Client: The target is YokK, an uncharacterized protein from the SPbeta prophage of Bacillus subtilis. Where does my 63-residue minibinder sit on it?

Target sequence: MSFTKIEQKLKEFTIDAGRYPSINTNEQLKELEMNIGNQLPSDYKDFLKKYGGCYLESKKTTDEIEYDVCYKPLEKDPWMGKGDDTQLLEGFYGLANDHNSLQKAIDTYSDRFPRNIIPIASSAGGNEICMDIDNGKILFWDHELSHPDKDFFLIANSFEEFVFSLVDEPIEADKEDDGILYIELDDDLLSS

Starting binder: GTSPRAYRENGQLIHRVETDRFVVTYDQRFYKRVREIMRDLLLPIGDAEAEAEAVLELLKEVL

Here is the predicted structure of the unmutated complex.
């Protein structure tokens, strides 16, 4: 599949490579594939080379409405609410040896995930967007949810499909005052 | 308790950060500020400790 179509879709968003835009190299990709023991899909490798670790932000702005970048998974996680059909994309891990290193994320989950599952992005709240490196499917992992026989939910059948599922979602209309913030603090924390 | 760290309520994503020293529950508006803080401080995405650090910075702004 042409990486050009992925690039075109991603132009719908602001892509922020963070403070350290990196030169992503074929050598880094080869090392990554050697460490995981499998080849990555070519479109995902092209993504890693061009964008690396990055954040996606909505280009939609109004004075009164803010938008998040979300995706619509093929399977709903049981924690998704009534009428909800999207999940948040927080950001992608990348090849640079920095705070959003893909290799560090893989290492973090290496003893919790099946061998063929690696994290590729964060959804929010500790939930991970993953790739099955045997078949290229994109899967959701909910760190809080336990099912007797299901730990991963299908997001998309490929990285390209995942990218094409990205949308801008309006943050629900403002409600009470300036939002919800509930705080329960230890006394020591207040003195910091 | 075992509460979700993120869930939807009335169409909004609600976030919960729980540590030994605090529990903070906040909505998508505050989450956007938390993300900005995490980016400014080079804190890793997908990391509960990093989110907690960013929430502490948020609390300094609002308290």
């Amino acid at each position: 599949m042409s990486f050009t179509k992925i690039e075109q879709k991603l132009k719908e968003f602001t892509i922020d490579a963070g403070r350290y835009p990196s030169i992503n190299t074929n050598e880094q990709l080869k090392e990554l594939e050697m460490n995981i023991g499998n080849q990555l899909p070519s479109d995902y490798k092209d993504f890693l080379k061009k964008y690396g670790g990055c954040y996606l932000e909505s280009k939609k702005t109004t004075d009164e409405i803010e938008y998040d970048v979300c995706y619509k998974p093929l399977e709903k996680d049981p924690w998704m609410g009534k009428g909800d059909d999207t999940q948040l994309l927080e950001g992608f891990y990348g090849l640079a040896n920095d705070h959003n290193s893909l290799q560090k994320a893989i290492d973090t989950y290496s003893d919790r995930f099946p061998r063929n599952i690696i994290p590729i992005a964060s959804s929010a709240g500790g939930n991970e967007i993953c790739m099955d490196i045997d078949n290229g499917k994109i899967l959701f992992w909910d760190h809080e949810l336990s099912h007797p026989d299901k730990d991963f939910f299908l997001i998309a059948n490929s990285f390209e499909e995942f990218v094409f599922s990205l949308v801008d979602e309006p943050i629900e209309a403002d409600k009470e005052d300036d939002g919800i913030l509930y705080i329960e603090l230890d006394d020591d924390l207040l003195s910091s | 308790g075992t509460s979700p760290r993120a869930y939807r309520e009335n169409g909004q994503l609600i976030h919960r950060v729980e540590t030994d020293r605090f529990v903070v529950t906040y909505d998508q508006r505050f989450y956007k500020r938390v993300r900005e803080i995490m980016r400014d401080l080079l804190l890793p995405i997908g990391d509960a400790e990093a989110e907690a650090e960013a929430v502490l910075e948020l609390l300094k702004e609002v308290l």

Consultant: The binder's third strand pairs with the target around Y182 and E184. Its first helix faces the target's acidic E57 and D68, and the following loop reaches a patch around target Y55 and Y93. All structures and binding effects here are computed, not measured.

Client: Taking the starting design as the incumbent, how does L43V alter recognition of the target?

Consultant: Predicted recognition worsens, so the incumbent stays. In the binder's loop, L43 only grazes target Y55, H99 and N100. Valine no longer reaches Y55, and binder P44 loses its packing on H99. A side chain branched close to the backbone may disturb this loop.

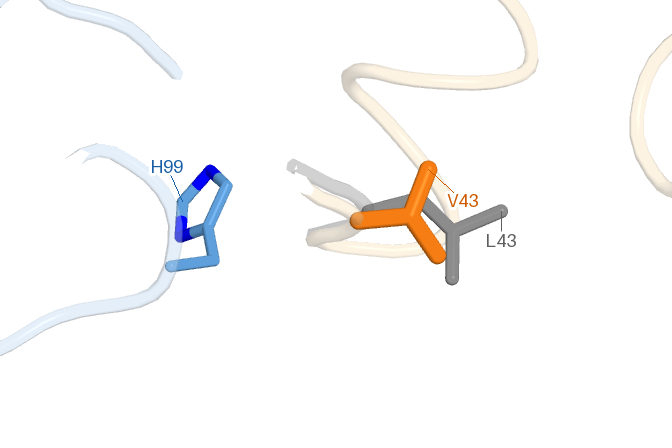
L43V beside target H99, with the old side chain gray, the new one orange and the target's residues blue. Only one of the repeated predictions is pictured each time, with dashes for its possible hydrogen bonds; only those that persist from model to model count as bonds in the text.

Client: Choose one label for V23S: beneficial, detrimental, or neutral.

Consultant: Beneficial, by a large predicted margin, and this mutant becomes the incumbent. Either residue in the third strand makes a backbone hydrogen bond to target E184, so the local contact doesn't explain the gain. Nearby, binder T25 gains a backbone bond to target L181 and binder I14 packs against it, while binder D27 lets go of target I180. The strand pairing may settle more favorably.

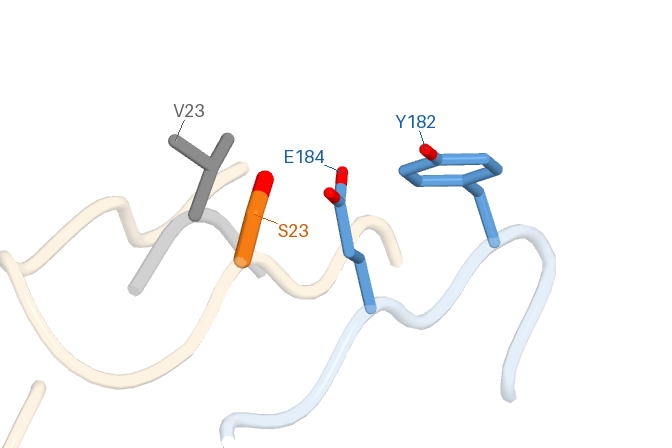
V23S with target Y182 and E184.

Client: What's the binding verdict on S23I/T25I?

Consultant: Favorable: stronger predicted binding, and both mutations carry forward. Both strand positions keep their backbone bonds. Binder I23 adds packing against target Y182, while I25 lies against target L181 and Y182 as threonine did. Isoleucine plausibly suits these hydrophobic neighbors, though this pair alone can't apportion credit.

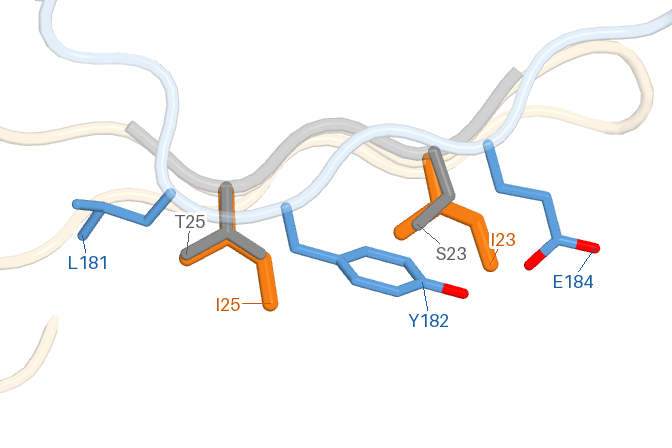
S23I/T25I with target L181, Y182 and E184.

Client: Does L59S leave affinity intact?

Consultant: No, predicted affinity drops sharply. L59, in the binder's second helix, rests against target I183, whereas serine only skims I183 and L181. A small polar group probably leaves that hydrophobic surface poorly covered.

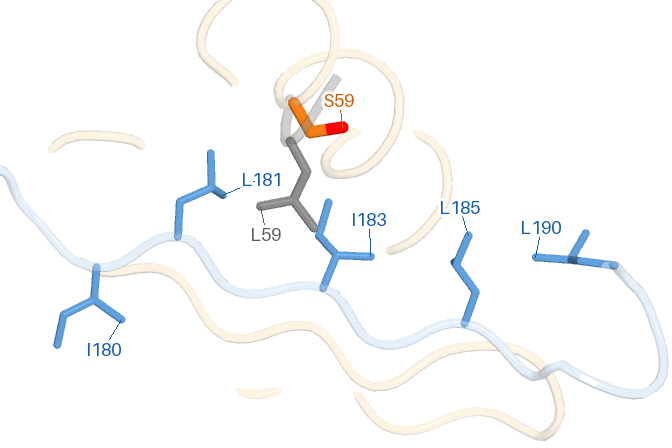
L59S with target I180, L181, I183, L185 and L190.

Client: Would K32R/I45F bind more weakly than the incumbent, or more strongly?

Consultant: More weakly, the predictions say. In the first helix, R32 keeps the salt bridge to target D68 but trades target E57 for E66. In the loop, F45 retains isoleucine's partners and adds target E90 and F92. Elsewhere, binder R8 loses target D84. Touching more residues need not mean a better fit, and either mutation could be responsible.

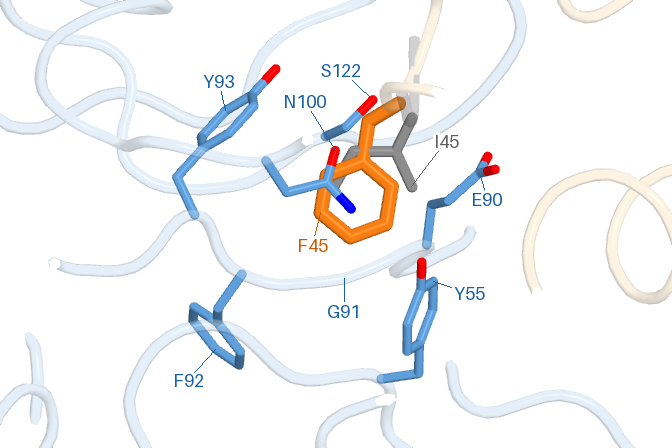
I45F among target Y55, E90, F92, Y93 and N100.

Client: Real talk, is D20N bad news for binding?

Consultant: No, it's predicted to be neutral, and the incumbent stays. Either residue in this binder loop merely brushes target D186, so the charge seems to matter little.

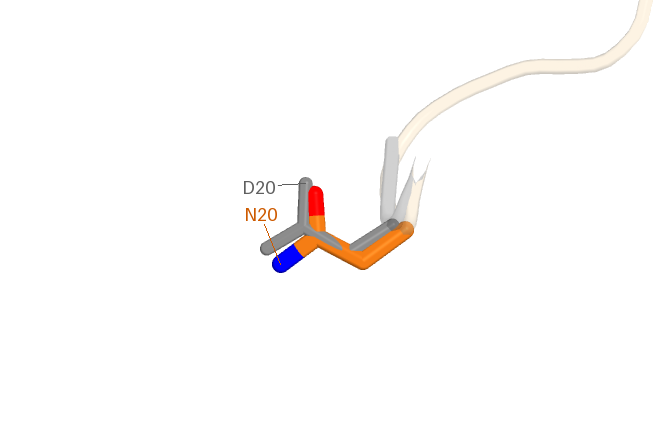
D20N, with no target residue close enough to draw.

Client: How does F22H alter recognition?

Consultant: Modelled recognition worsens greatly. F22, on the third strand, nestles against target L185 and L189. Histidine meets target I183 instead, and the binder shifts position. The smaller, more polar ring is probably a poor partner for those leucines.

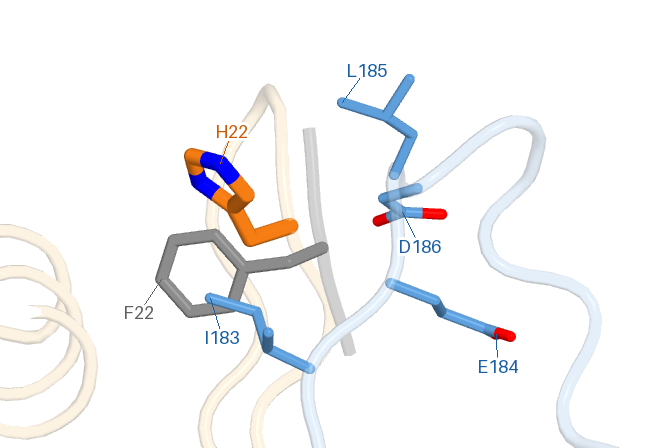
F22H with target I183, E184, L185 and D186, the old binder overlaid on the new pose.

Client: Which label fits Q12R/I45P: beneficial, detrimental, or neutral?

Consultant: Detrimental, and heavily so in the prediction. Q12, on the second strand, hydrogen bonds to target E172's backbone. Binder I45 sits against target Y55 and Y93, among others, and its backbone bonds to target N100. The mutant can't be placed reliably, so its contacts are unknown. Proline might distort the loop, but arginine could also contribute.

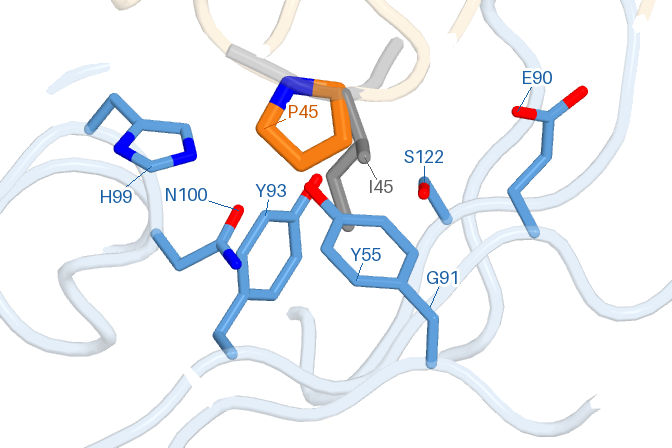
I45P with target Y55, Y93, N100 and S122.

Client: What's the verdict on R5K/D27K?

Consultant: Unfavorable: much weaker predicted binding. R5, on the first strand, touches target G125, and the binder's loop residue D27 touches target A173 and bonds to G179 through the backbone. No dependable arrangement emerges for the mutant. Reversing a charge is the more drastic change, but its effect isn't isolated.

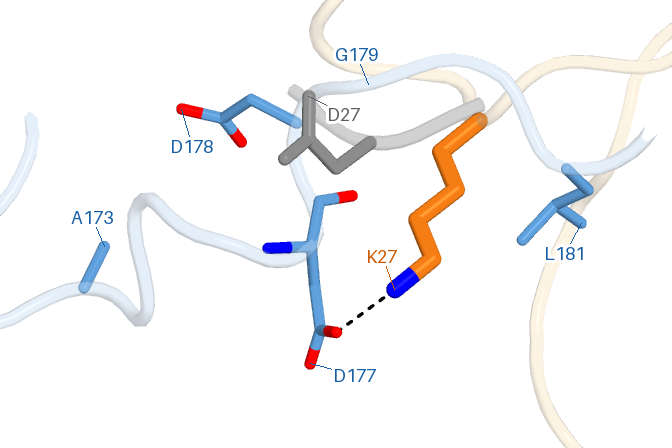
D27K with target A173, D177, D178, G179 and L181.

Client: Is affinity intact after L42G/I45A?

Consultant: No, computed affinity drops. Glycine gives up binder L42's packing against target H99. Alanine keeps only target Y93 from I45's broad patch and loses the bond to target N100. Together, the trimmed loop residues probably leave this surface underfilled.

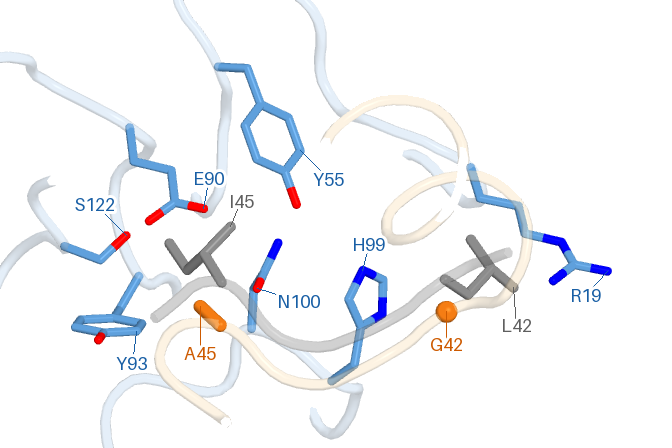
L42G/I45A with target R19, Y55, Y93, H99 and N100.

Client: Would Q12K/D27K bind more weakly or more strongly?

Consultant: Much more weakly, by prediction. The incumbent's Q12 and D27 bond to the target backbone at E172 and G179, but the mutant's placement is too uncertain to describe. Both mutants containing D27K fare badly despite the acidic target residues nearby, which casts suspicion on it without proving it responsible.

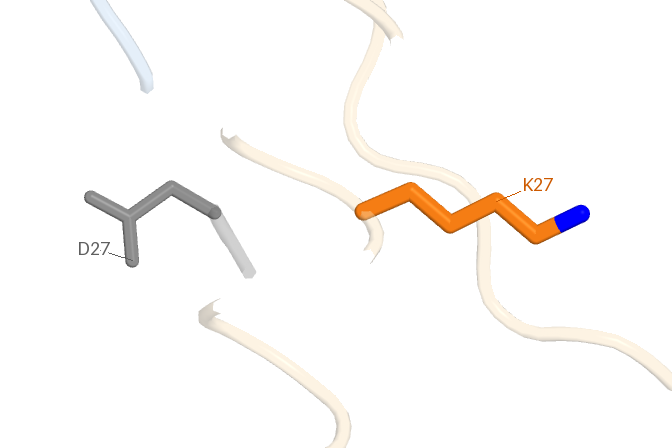
D27K, the old binder overlaid on the new pose, with no target residue close enough to draw.

Client: Frankly, is R21D/R35S bad news?

Consultant: Yes, predicted binding suffers. The binder's loop residue R21 forms salt bridges with target D186 and D188. Aspartate keeps the backbone bond to D186 but puts a negative charge beside it. In the first helix, S35 swaps a salt bridge with target D68 for a hydrogen bond to target E90. Both remove favorable charge pairing, a plausible shared cause.

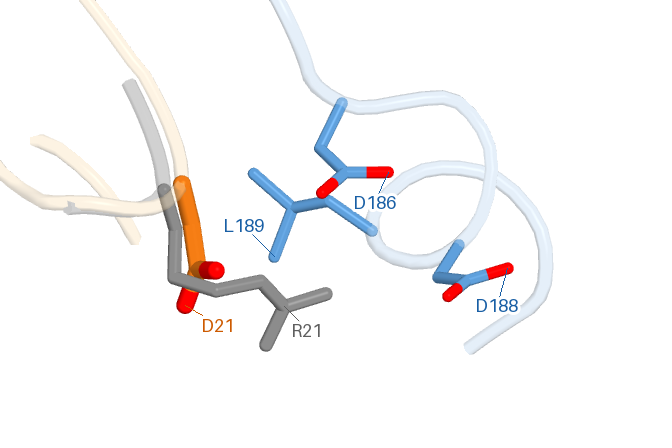
R21D with target D186, D188 and L189.

Client: What does F22K/Y26M do to recognition?

Consultant: It worsens in the model. Both sit on the third strand, where position 26 has only glancing contact before and after. K22 leaves target L185 and L189 for I183, as histidine does. That points toward the lost phenylalanine, without clearing Y26M.

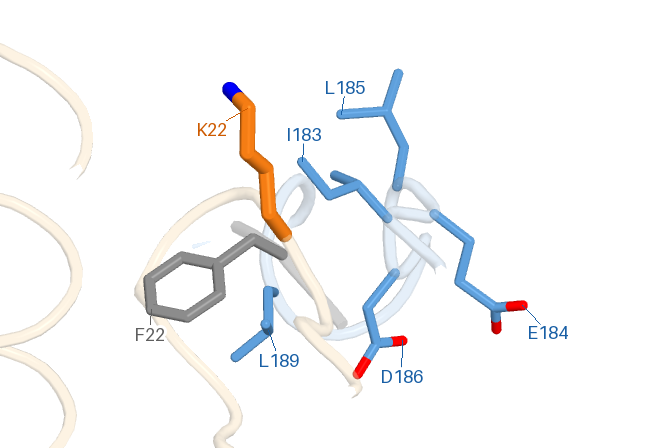
F22K with target I183, L185 and L189.

Client: Is R8N beneficial, detrimental, or neutral?

Consultant: Detrimental, with a large predicted loss. From the first strand, R8 reaches target G81, forms a salt bridge with target D84 and bonds to target T86's backbone. Asparagine holds no lasting contact, presumably because it lacks both the reach and the charge.

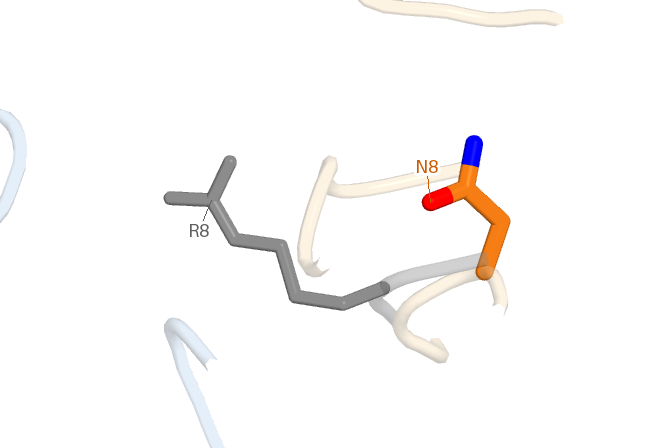
R8N, the old binder overlaid on the new pose, with no target residue near enough to show.

Client: What's the binding verdict on I25T?

Consultant: Unfavorable: weaker binding is expected. Threonine preserves the strand's backbone bonds to target L181 and Y182 and adds a hydrogen bond to Y182's backbone, but loses the packing on both. This reversion isolates binder position 25 and suggests that hydrophobic contact is worth more there than the extra bond.

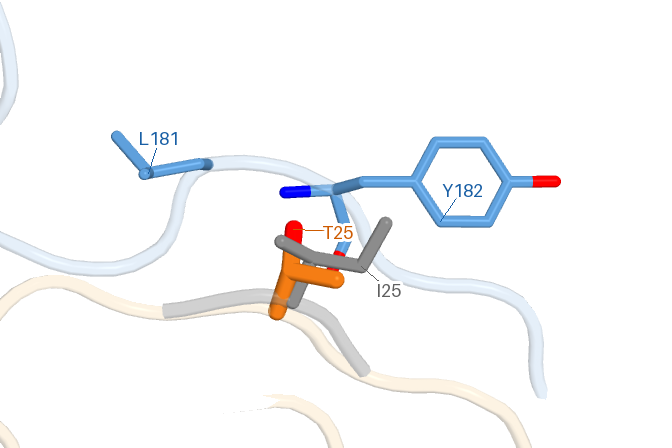
I25T with target L181 and Y182.

Client: Does P4L leave affinity unchanged?

Consultant: No, predicted affinity actually increases, making this mutant the incumbent. On the first strand, proline rests on target E144. Leucine lies against target G125 and makes a backbone hydrogen bond to target H143, while binder R5 takes over E144. Removing proline's constraint may let the strand settle better. Binder R8 loses its salt bridge to target D84, so that particular bridge appears dispensable.

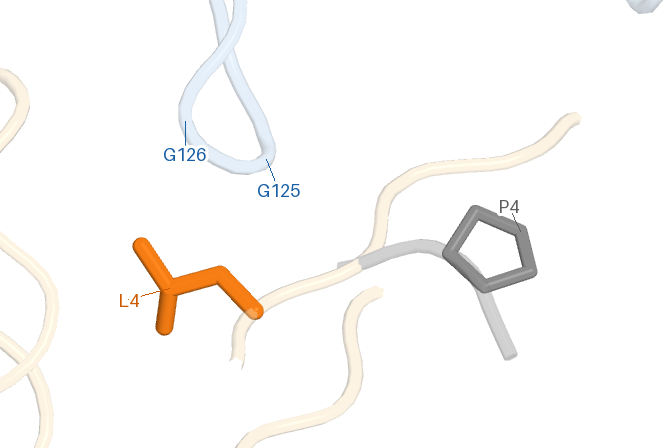
P4L with target G125 and G126, the old binder overlaid on the new pose.

Client: Would G11K/F30R bind more weakly than the incumbent, or more strongly?

Consultant: Probably neither; the predictions are roughly equal, so neither mutation is kept. Binder loop position 11 goes from grazing target D84 to grazing target E172. In the first helix, R30 keeps phenylalanine's packing on target G179 and I180 and adds a bond to target D178's backbone. Arginine's long stem may stand in for the ring.

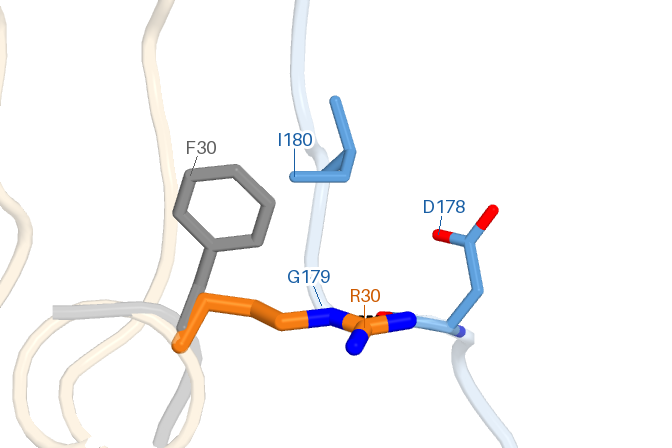
F30R with target D178, G179 and I180.

Client: Which design comes out best overall?

Consultant: The one carrying P4L/V23I/T25I relative to the start. It is predicted to bind far better than the starting design, and its interface is modelled with confidence.

Final binder: GTSLRAYRENGQLIHRVETDRFIVIYDQRFYKRVREIMRDLLLPIGDAEAEAEAVLELLKEVL

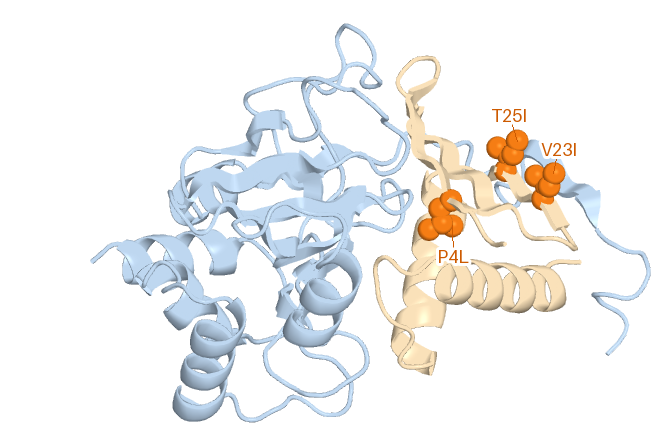
The final complex, with the target pale blue, the binder pale orange and the side chains of P4L/V23I/T25I as orange spheres.

Client: So what does this target want from a binder?

Consultant: The predictions favor a strand that pairs with the target backbone from L181 to D186, supported by hydrophobic side chains. That means binder F22 against target L185 and L189, binder I25 against target L181 and Y182, and binder L59 against target I183. Position 23 keeps its backbone bond with either serine or isoleucine. Elsewhere on the binder, they favor leucine over proline at 4, and a loop retaining L42, L43 and I45 near target H99, Y55 and Y93.

Long, positive side chains suit the acidic surroundings. The evidence is clearest for binder R8, which ends up paired with target E169. Support for binder R21, K32 and R35 comes only from double mutants.

The predictions argue against polar replacements at binder positions 22, 25 and 59, and against shortening R8. Less certainly, they disfavor replacing I45, putting an acid at 21 or putting lysine at 27, so an acidic target is no reason to add positive charge everywhere.